Mutating a nanobody against a Candidatus Magasanikbacteria RNA-binding protein

The target is an RNA-binding protein from Candidatus Magasanikbacteria.

Target sequence: MPLSFLGDTLKNRIAAQTPLKKQLQASRIVECAKELLLEMFGKEQERNIAALFLKNRTLTISCANSAVAQEVRLRQQEIVNGVNAKIGKNEVDRIRYLL

Starting nanobody, numbered sequentially rather than by an antibody scheme: QVQLVESGGGLVQAGGSLRLSCAASGNVFRIIAAGWYRQTPGSQRELVATIASESSSYAGNTNYVDSVKGRFTISGDNAKNTVYLQMSSLKPEDTAVYYCNLFIRPSPNGPVSSYWGQGTQVTVSS

The two are predicted to dock like this:
Amino acid sequence: MPLSFLGDTLKNRIAAQTPLKKQLQASRIVECAKELLLEMFGKEQERNIAALFLKNRTLTISCANSAVAQEVRLRQQEIVNGVNAKIGKNEVDRIRYLL
Amino acid sequence: QVQLVESGGGLVQAGGSLRLSCAASGNVFRIIAAGWYRQTPGSQRELVATIASESSSYAGNTNYVDSVKGRFTISGDNAKNTVYLQMSSLKPEDTAVYYCNLFIRPSPNGPVSSYWGQGTQVTVSS
């Protein structure tokens, strides 16, 4: 097996794994946020509030109406702290909510 | 209504140990997650350690900031509604006010809220 072939294959795997690792980490943070939101807002609000994605240390949360959005805004620091506690790392700095 | 009482801080020489406690009273059905934070004057509050009783697949039960791994241990006692931080091999840079933050379910089906302790001073002398 030529060394250039093996080296190219390994380099391609490492490059692919780097973006995938970041995507998996962000996905796991979003799953922790979903669990926290369910616990904080209750099962009856499950369809009205959802963690969507993490980008640039900002967790985006969809809100079905202005009342939910206001509650998310008022509890923003609580949500950040709870997600970081569940992750065990300081990965989220702020919340962005969308109506 | 929930009250948190932190205790166990104080002055200790470098290399020593302290155990911080954070006891919750009132409407406490279950503590589902907790964190210990610390703060020095002029700085933002820094996460130290976390524990989650209903673990996500990502975080497991306990996690620590790198600067305290192997020296600090977070634990809980659900029967006493208390979370602990066992601090060993203390260093002068561990000097701070330590705060607990507990996520509490107040009743079996009640929504979770979080609560902060009042802070307890830890001072590590050289």

All structures and outcomes here are computed predictions, and real binding may differ.

Round 1 is I32R, in CDR1; relative to the starting design, predicted binding deteriorates sharply. Ile32 rests against target Glu39, and with arginine in its place the nanobody cannot be positioned reliably on the target. Arginine beside a glutamate might suggest a salt bridge, but the site probably suits a compact, nonpolar side chain better than a long, polar one. The starting design remains the parent sequence, meaning the best so far and the base for the next mutation.

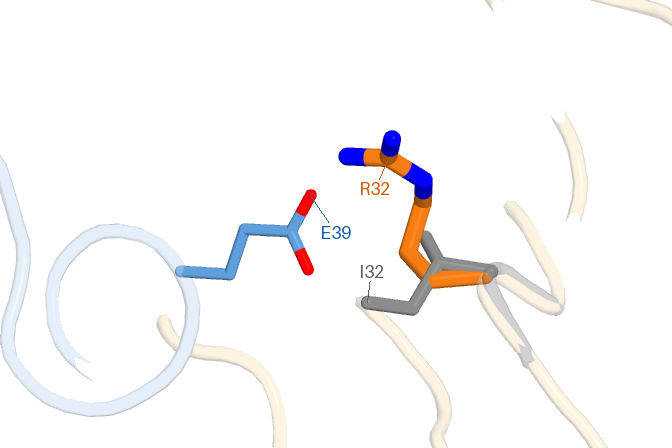
Close-up of I32R laid onto the earlier pose, with the old side chain in gray, the new one in orange and target Glu39 in blue. Here and below, any dashes link polar atoms that lie close in one sampled model; the text follows the consensus of the predictions, so the two can differ.

In round 2, the S56R variant has a stronger modelled interaction with the target. Ser56, in CDR2, only grazes target Cys32, Glu35 and Lys86, and Arg56 forms no lasting contact, so the contacts do not explain the gain. S56R is carried forward into the parent sequence.

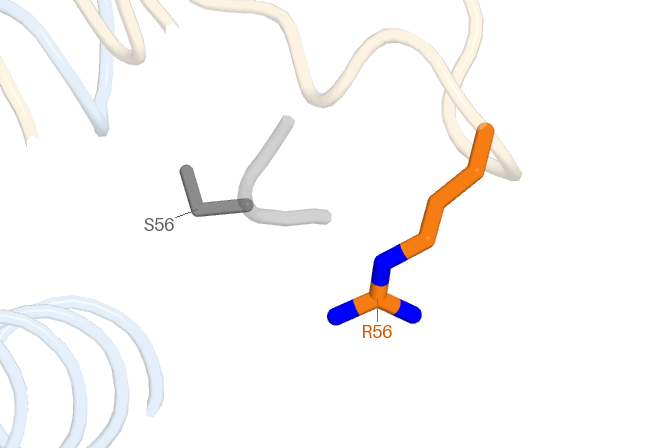
Close-up of S56R, with the old binder laid onto the new pose and no target residue near enough to draw.

Round 3 gives the S113A variant, which one would expect to bind more weakly than the parent sequence. Ser113, in CDR3, sits at the fringe of target Arg75 and Glu78, and alanine keeps the same marginal contact. The missing hydroxyl may help to shape or solvate the loop, although the contacts show no such role. Ser113 stays.

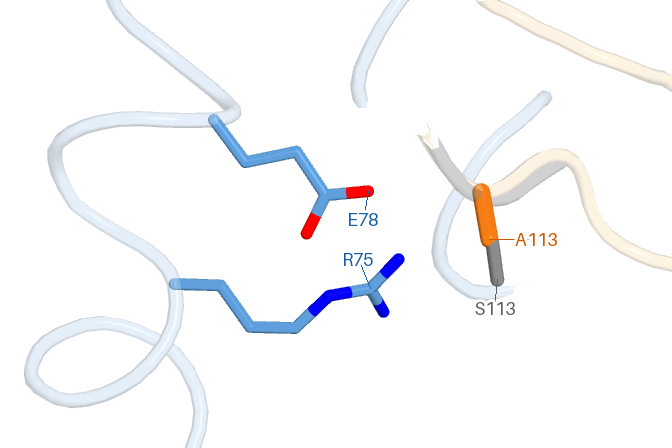
Close-up of S113A with target Arg75 and Glu78.

Round 4 is S113K; against the parent sequence, computed binding falls steeply. Serine's light contact with target Arg75 and Glu78 gives way to a complex with no dependable arrangement. Lysine could in principle pair with the glutamate, but it is much longer than serine and may not fit this part of the loop. The mutation is dropped.

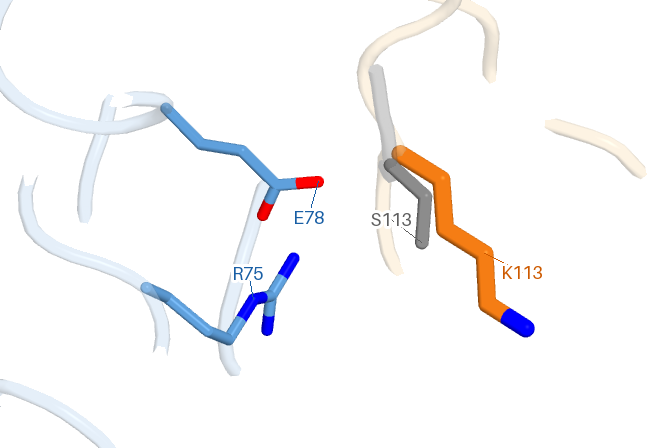
Close-up of S113K with target Arg75 and Glu78.

In round 5, the V112L variant has a greatly weakened predicted interaction. Val112, in CDR3, lies against target Glu39, and its backbone hydrogen-bonds to the backbone of that residue and to target Arg75. With leucine, no clear binding mode emerges. Backbone hydrogen bonds need close, exact spacing, so even a conservative change in side-chain shape could pull them out of register. Val112 is kept.

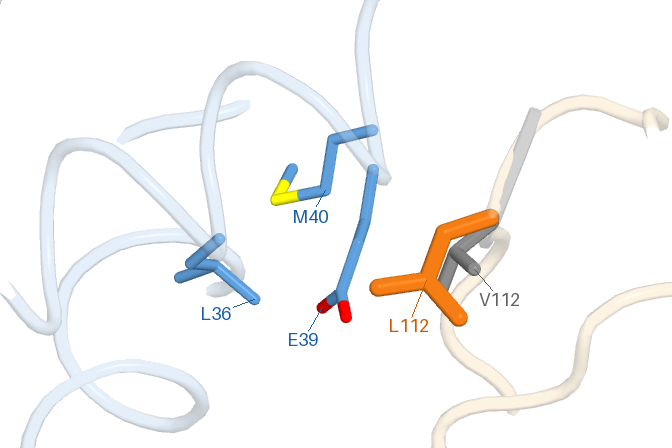
Close-up of V112L laid onto the earlier pose, with target Leu36, Glu39 and Met40.

Round 6 introduces T50D, and one would expect this variant to bind far more weakly than the parent sequence. Thr50, in CDR2, sits against target Ala85, whereas the aspartate variant has no trustworthy placement. A plausible reading is that threonine fits this spot closely, and aspartate both changes the shape and puts a charge against a methyl group that cannot compensate for lost water. The parent sequence is unchanged.

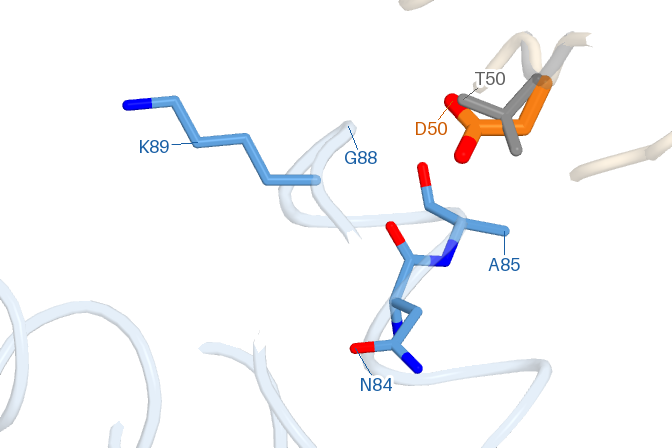
Close-up of T50D laid onto the earlier pose, with target Asn84, Ala85, Gly88 and Lys89.

Round 7 is S113E; relative to the parent sequence, modelled binding deteriorates severely. Where serine brushes target Arg75 and Glu78, glutamate leaves the nanobody's position uncertain. Long side chains of either charge now fare much worse than serine, and alanine costs less. This suggests that small size matters most at binder position 113, with some further benefit from the hydroxyl. Serine is retained.

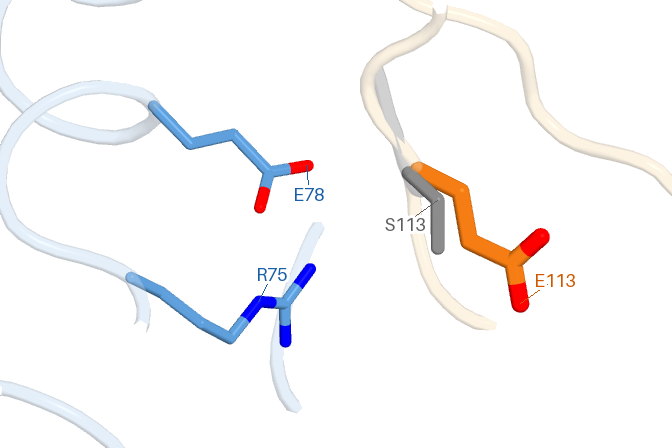
Close-up of S113E laid onto the earlier pose, with target Arg75 and Glu78.

In round 8, the G110D variant has a much weaker computed interaction. Gly110, in CDR3, only just reaches target Glu39. Asp110 holds no stable contact, although the neighbouring binder residue Pro111 now leans on target Met40. These changes do not account for so large a loss; repulsion between the new carboxylate and the acidic surface around target Glu39 is one possibility. G110D is set aside.

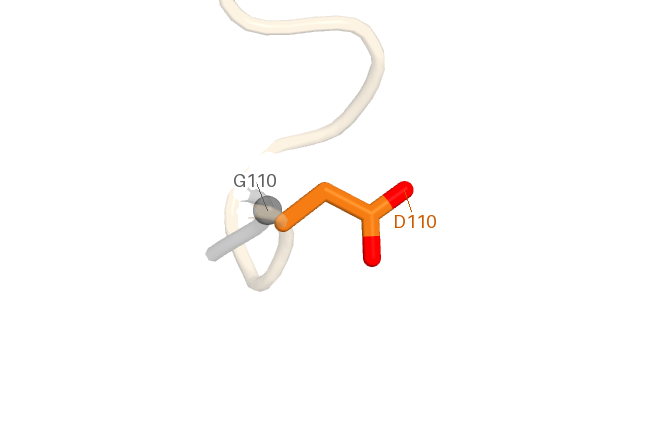
Close-up of G110D, with no target residue near enough to draw.

Round 9 makes the T50H variant, which is expected to bind much less tightly than the parent sequence. Threonine's contact with target Ala85 has no counterpart to inspect, because the histidine variant does not settle into a convincing complex. With both an acid and a bulky ring disfavored, binder position 50 appears to need something close to threonine's small, neutral, branched shape. Thr50 stays.

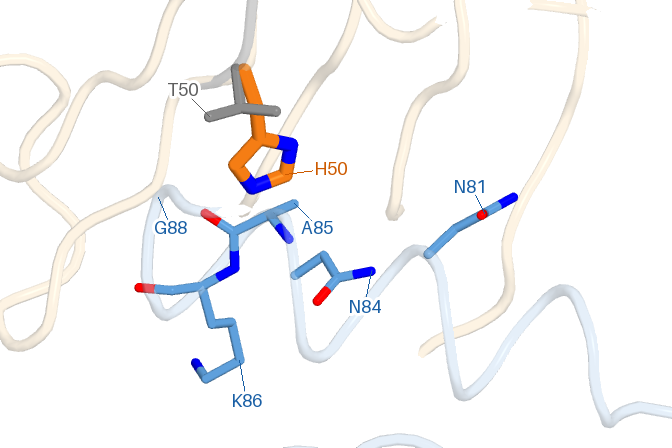
Close-up of T50H laid onto the earlier pose, with target Asn81, Asn84, Ala85, Lys86 and Gly88.

Round 10 is V112F; compared with the parent sequence, predicted binding drops heavily. The variant cannot be placed with any certainty, so valine's packing against target Glu39 and its backbone bonds to target Glu39 and Arg75 can no longer be counted on. As with leucine, the larger side chain probably keeps the loop from lying close to the target helix. The mutation is not kept.

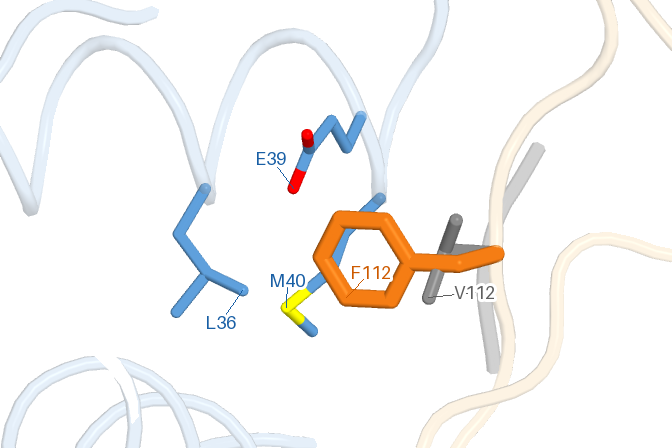
Close-up of V112F laid onto the earlier pose, with target Leu36, Glu39 and Met40.

In round 11, the V112S variant has a far weaker modelled interaction. Serine offers the same backbone groups to target Glu39 and Arg75, yet again no reliable complex forms. Excess bulk cannot be the cause this time. Taken together, the substitutions suggest that valine's beta-branched, nonpolar side chain both fills the available space and favors the backbone shape that the hydrogen bonds require. Val112 remains.

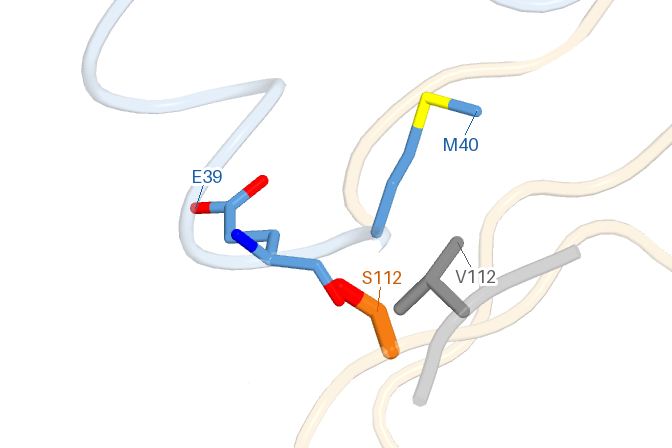
Close-up of V112S with target Glu39 and Met40.

Round 12 brings I32Q, and one would expect much weaker binding than with the parent sequence. Isoleucine's contact with target Glu39 gives way to an ill-defined complex. Glutamine is neutral, so the earlier arginine result is unlikely to be about charge alone. Both replacements are flexible and polar, which points to a need for isoleucine's branched hydrocarbon. Ile32 is retained.

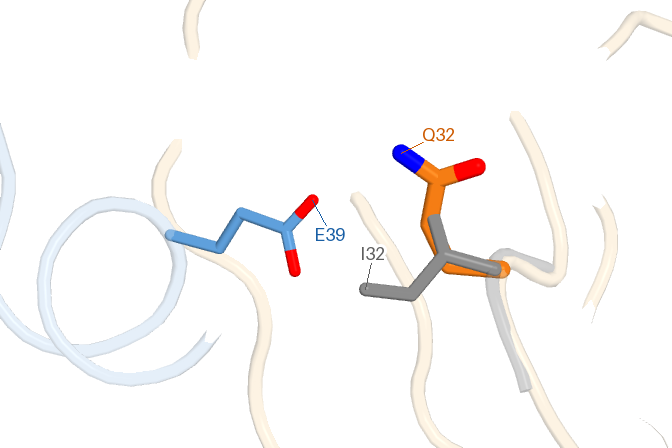
Close-up of I32Q laid onto the earlier pose, with target Glu39.

Round 13 is P111R; relative to the parent sequence, predicted binding improves. Pro111, in CDR3, only skims target Glu39 and Met40. Arg111 lies along target Met40 and Phe41, hydrogen-bonds to the Phe41 backbone and forms a salt bridge with target Glu44. Elsewhere, binder Ala52 comes against target Lys86, and binder Ser57 against target Glu31. The gain plausibly comes from a side chain that can both cover a nonpolar patch and donate a hydrogen bond, which proline cannot do; this round does not show whether the charge contributes. P111R joins S56R in the parent sequence.

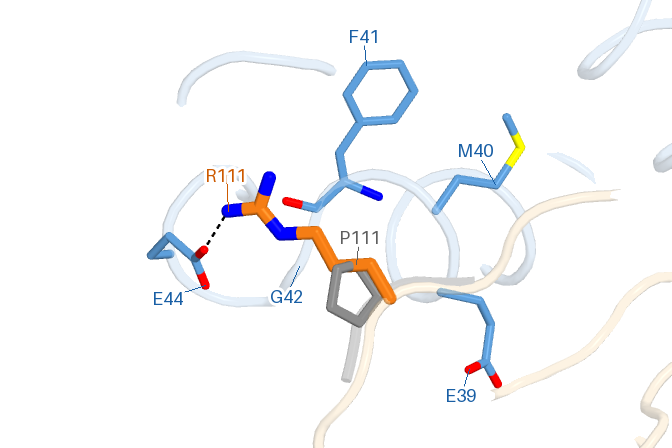
Close-up of P111R with target Glu39, Met40, Phe41, Gly42 and Glu44.

In round 14, the A33L variant has a greatly strengthened computed interaction. Ala33, in CDR1, scarcely reaches target Ala85 and Lys86, while Leu33 settles against them and against target Gly82. Glycine and alanine about a turn apart leave a shallow hollow on a helix, and leucine probably fills it, with the hydrocarbon stem of the lysine alongside.

The surrounding interface shifts as well. Binder Phe103 gains contact with target Leu36 and loses it with target Asn81, and binder Arg111 adds a salt bridge to target Glu71. Binder Ala52 leaves target Lys86, and the hydrogen bond from binder Ser55 to target Glu35 disappears. The benefit belongs to A33L, though some of it may act through these rearrangements. The parent sequence now carries A33L+S56R+P111R.

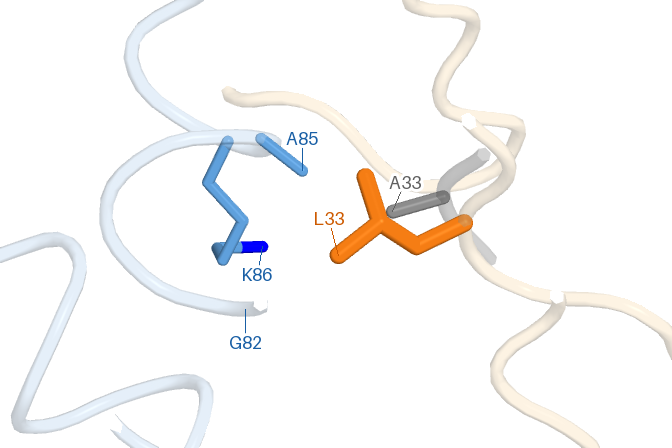
Close-up of A33L with target Gly82, Ala85 and Lys86.

Round 15 gives the E54Y variant, which one would expect to bind about as tightly as the parent sequence. Glu54, in CDR2, carries a negative charge close to that of target Glu39. Tyrosine removes this pairing but finds no persistent contact of its own. The apparent repulsion may cost little, perhaps because water screens it. E54Y is not carried forward.

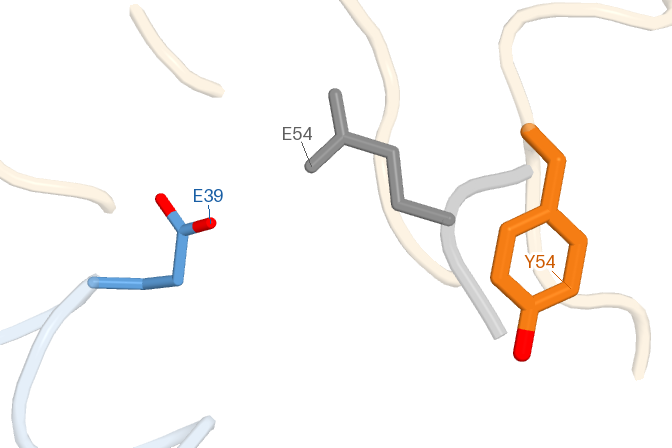
Close-up of E54Y with target Glu39.

Round 16 is R56H; against the parent sequence, modelled binding is essentially unchanged. Arg56 at this stage makes glancing contact with target Glu35, and His56 has no regular partner, while binder Tyr58 comes to rest on target Arg28. Histidine is mostly uncharged at neutral pH, so a full positive charge seems unnecessary at binder position 56. The parent sequence keeps arginine.

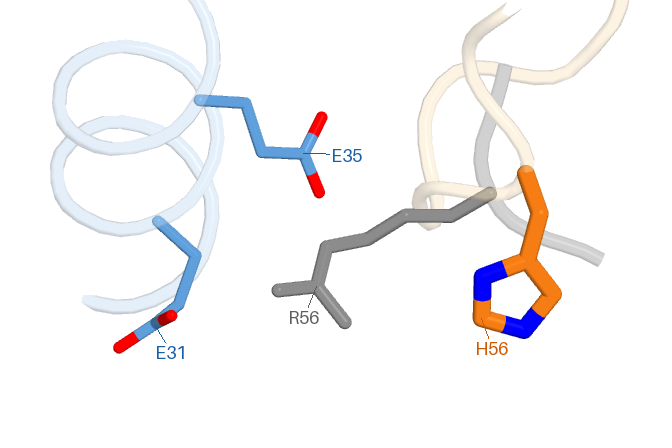
Close-up of R56H with target Glu31 and Glu35.

In round 17, the G110T variant roughly preserves the predicted interaction. Glycine's faint contact with target Glu39 is lost, threonine makes no consistent replacement, and binder Tyr58 again meets target Arg28. The loop evidently has room for a side chain here. That fits the idea that aspartate's charge is the difficulty in round 8, although the parent sequence differs between the two rounds. Gly110 stays.

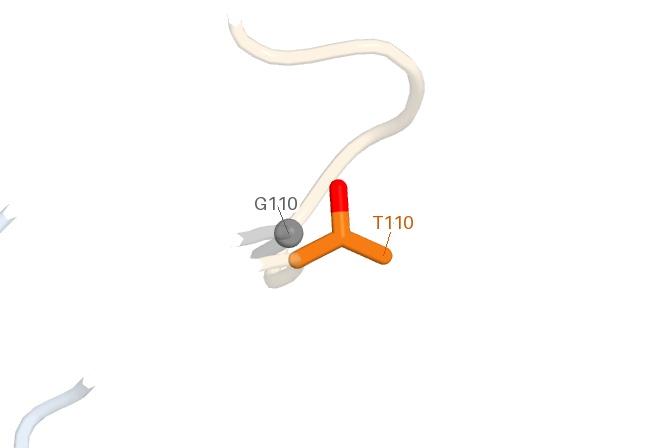
Close-up of G110T, with no target residue near enough to draw.

Round 18 introduces R56N, and the variant is expected to hold the target about as well as the parent sequence does. A slight contact between arginine and target Glu35 is exchanged for an equally slight one between asparagine and target Lys86. Arginine, histidine and asparagine thus behave alike at this peripheral site, and the earlier gain over serine remains unexplained. Arg56 is retained.

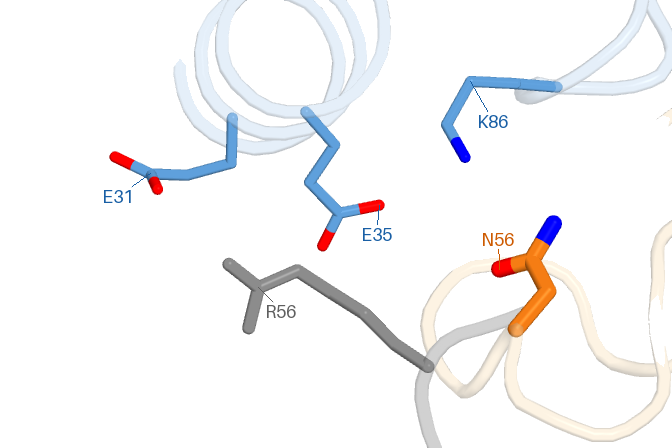
Close-up of R56N with target Glu31, Glu35 and Lys86.

Round 19 is R111N; relative to the parent sequence, computed binding stays about level. Asn111 keeps the packing against target Met40 and Phe41 and the hydrogen bond to the Phe41 backbone, but lacks arginine's salt bridges to target Glu44 and Glu71. The advantage over proline therefore probably lies in what arginine and asparagine share, with the charge pairs adding little. The parent sequence keeps Arg111.

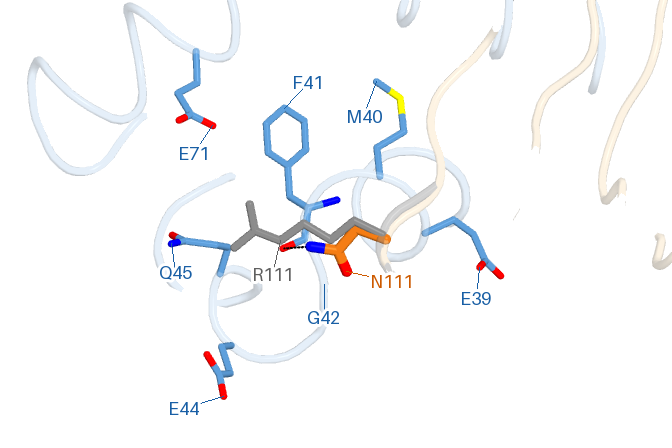
Close-up of R111N with target Glu39, Met40, Phe41, Gly42, Glu44, Gln45 and Glu71.

The best design overall is A33L+S56R+P111R. It is predicted to bind far better than the starting nanobody, and its interface is modelled with confidence.

Final sequence: QVQLVESGGGLVQAGGSLRLSCAASGNVFRIILAGWYRQTPGSQRELVATIASESRSYAGNTNYVDSVKGRFTISGDNAKNTVYLQMSSLKPEDTAVYYCNLFIRPSPNGRVSSYWGQGTQVTVSS

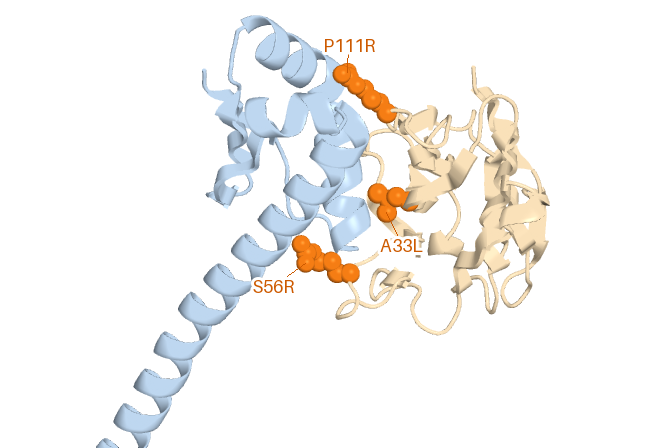
The whole final complex, with the target in pale blue, the binder in pale orange and the side chains of A33L+S56R+P111R as orange spheres.

Against this target, the predictions favor close shape matching and hydrogen bonds involving the backbone, across target Leu36 to Phe41 and Arg75 to Lys89. At binder position 33 they favor a nonpolar side chain, such as leucine, long enough to reach target Gly82, Ala85 and Lys86. At binder position 111 they favor one that covers target Met40 and Phe41 and hydrogen-bonds to the Phe41 backbone, as arginine and asparagine both do.

They also favor keeping the binder's beta-branched residues, with Ile32 and Val112 against target Glu39 and Thr50 against target Ala85, whose backbone it hydrogen-bonds to in the final design. Serine is preferred at binder position 113. The rest of the modelled interface is untested by mutation: binder Phe103 meets target Leu36, Glu78 and Gly82, binder Arg105 forms a salt bridge with target Glu39, binder Ser114 hydrogen-bonds to target Glu78, and the nanobody's framework residues Leu47 and Asn63 lie against the target loop around Gly88.

At the binder's edges, the predictions allow tyrosine at 54, arginine, histidine or asparagine at 56, and threonine at 110. They disfavor long polar side chains at 32, an acid or a bulky ring at 50, aspartate at 110, larger or more polar replacements for valine at 112, and alanine or, especially, long charged residues at 113. A nearby opposite charge on the target is a poor guide on its own, and the predictions favor choosing first the side chain that fits the space.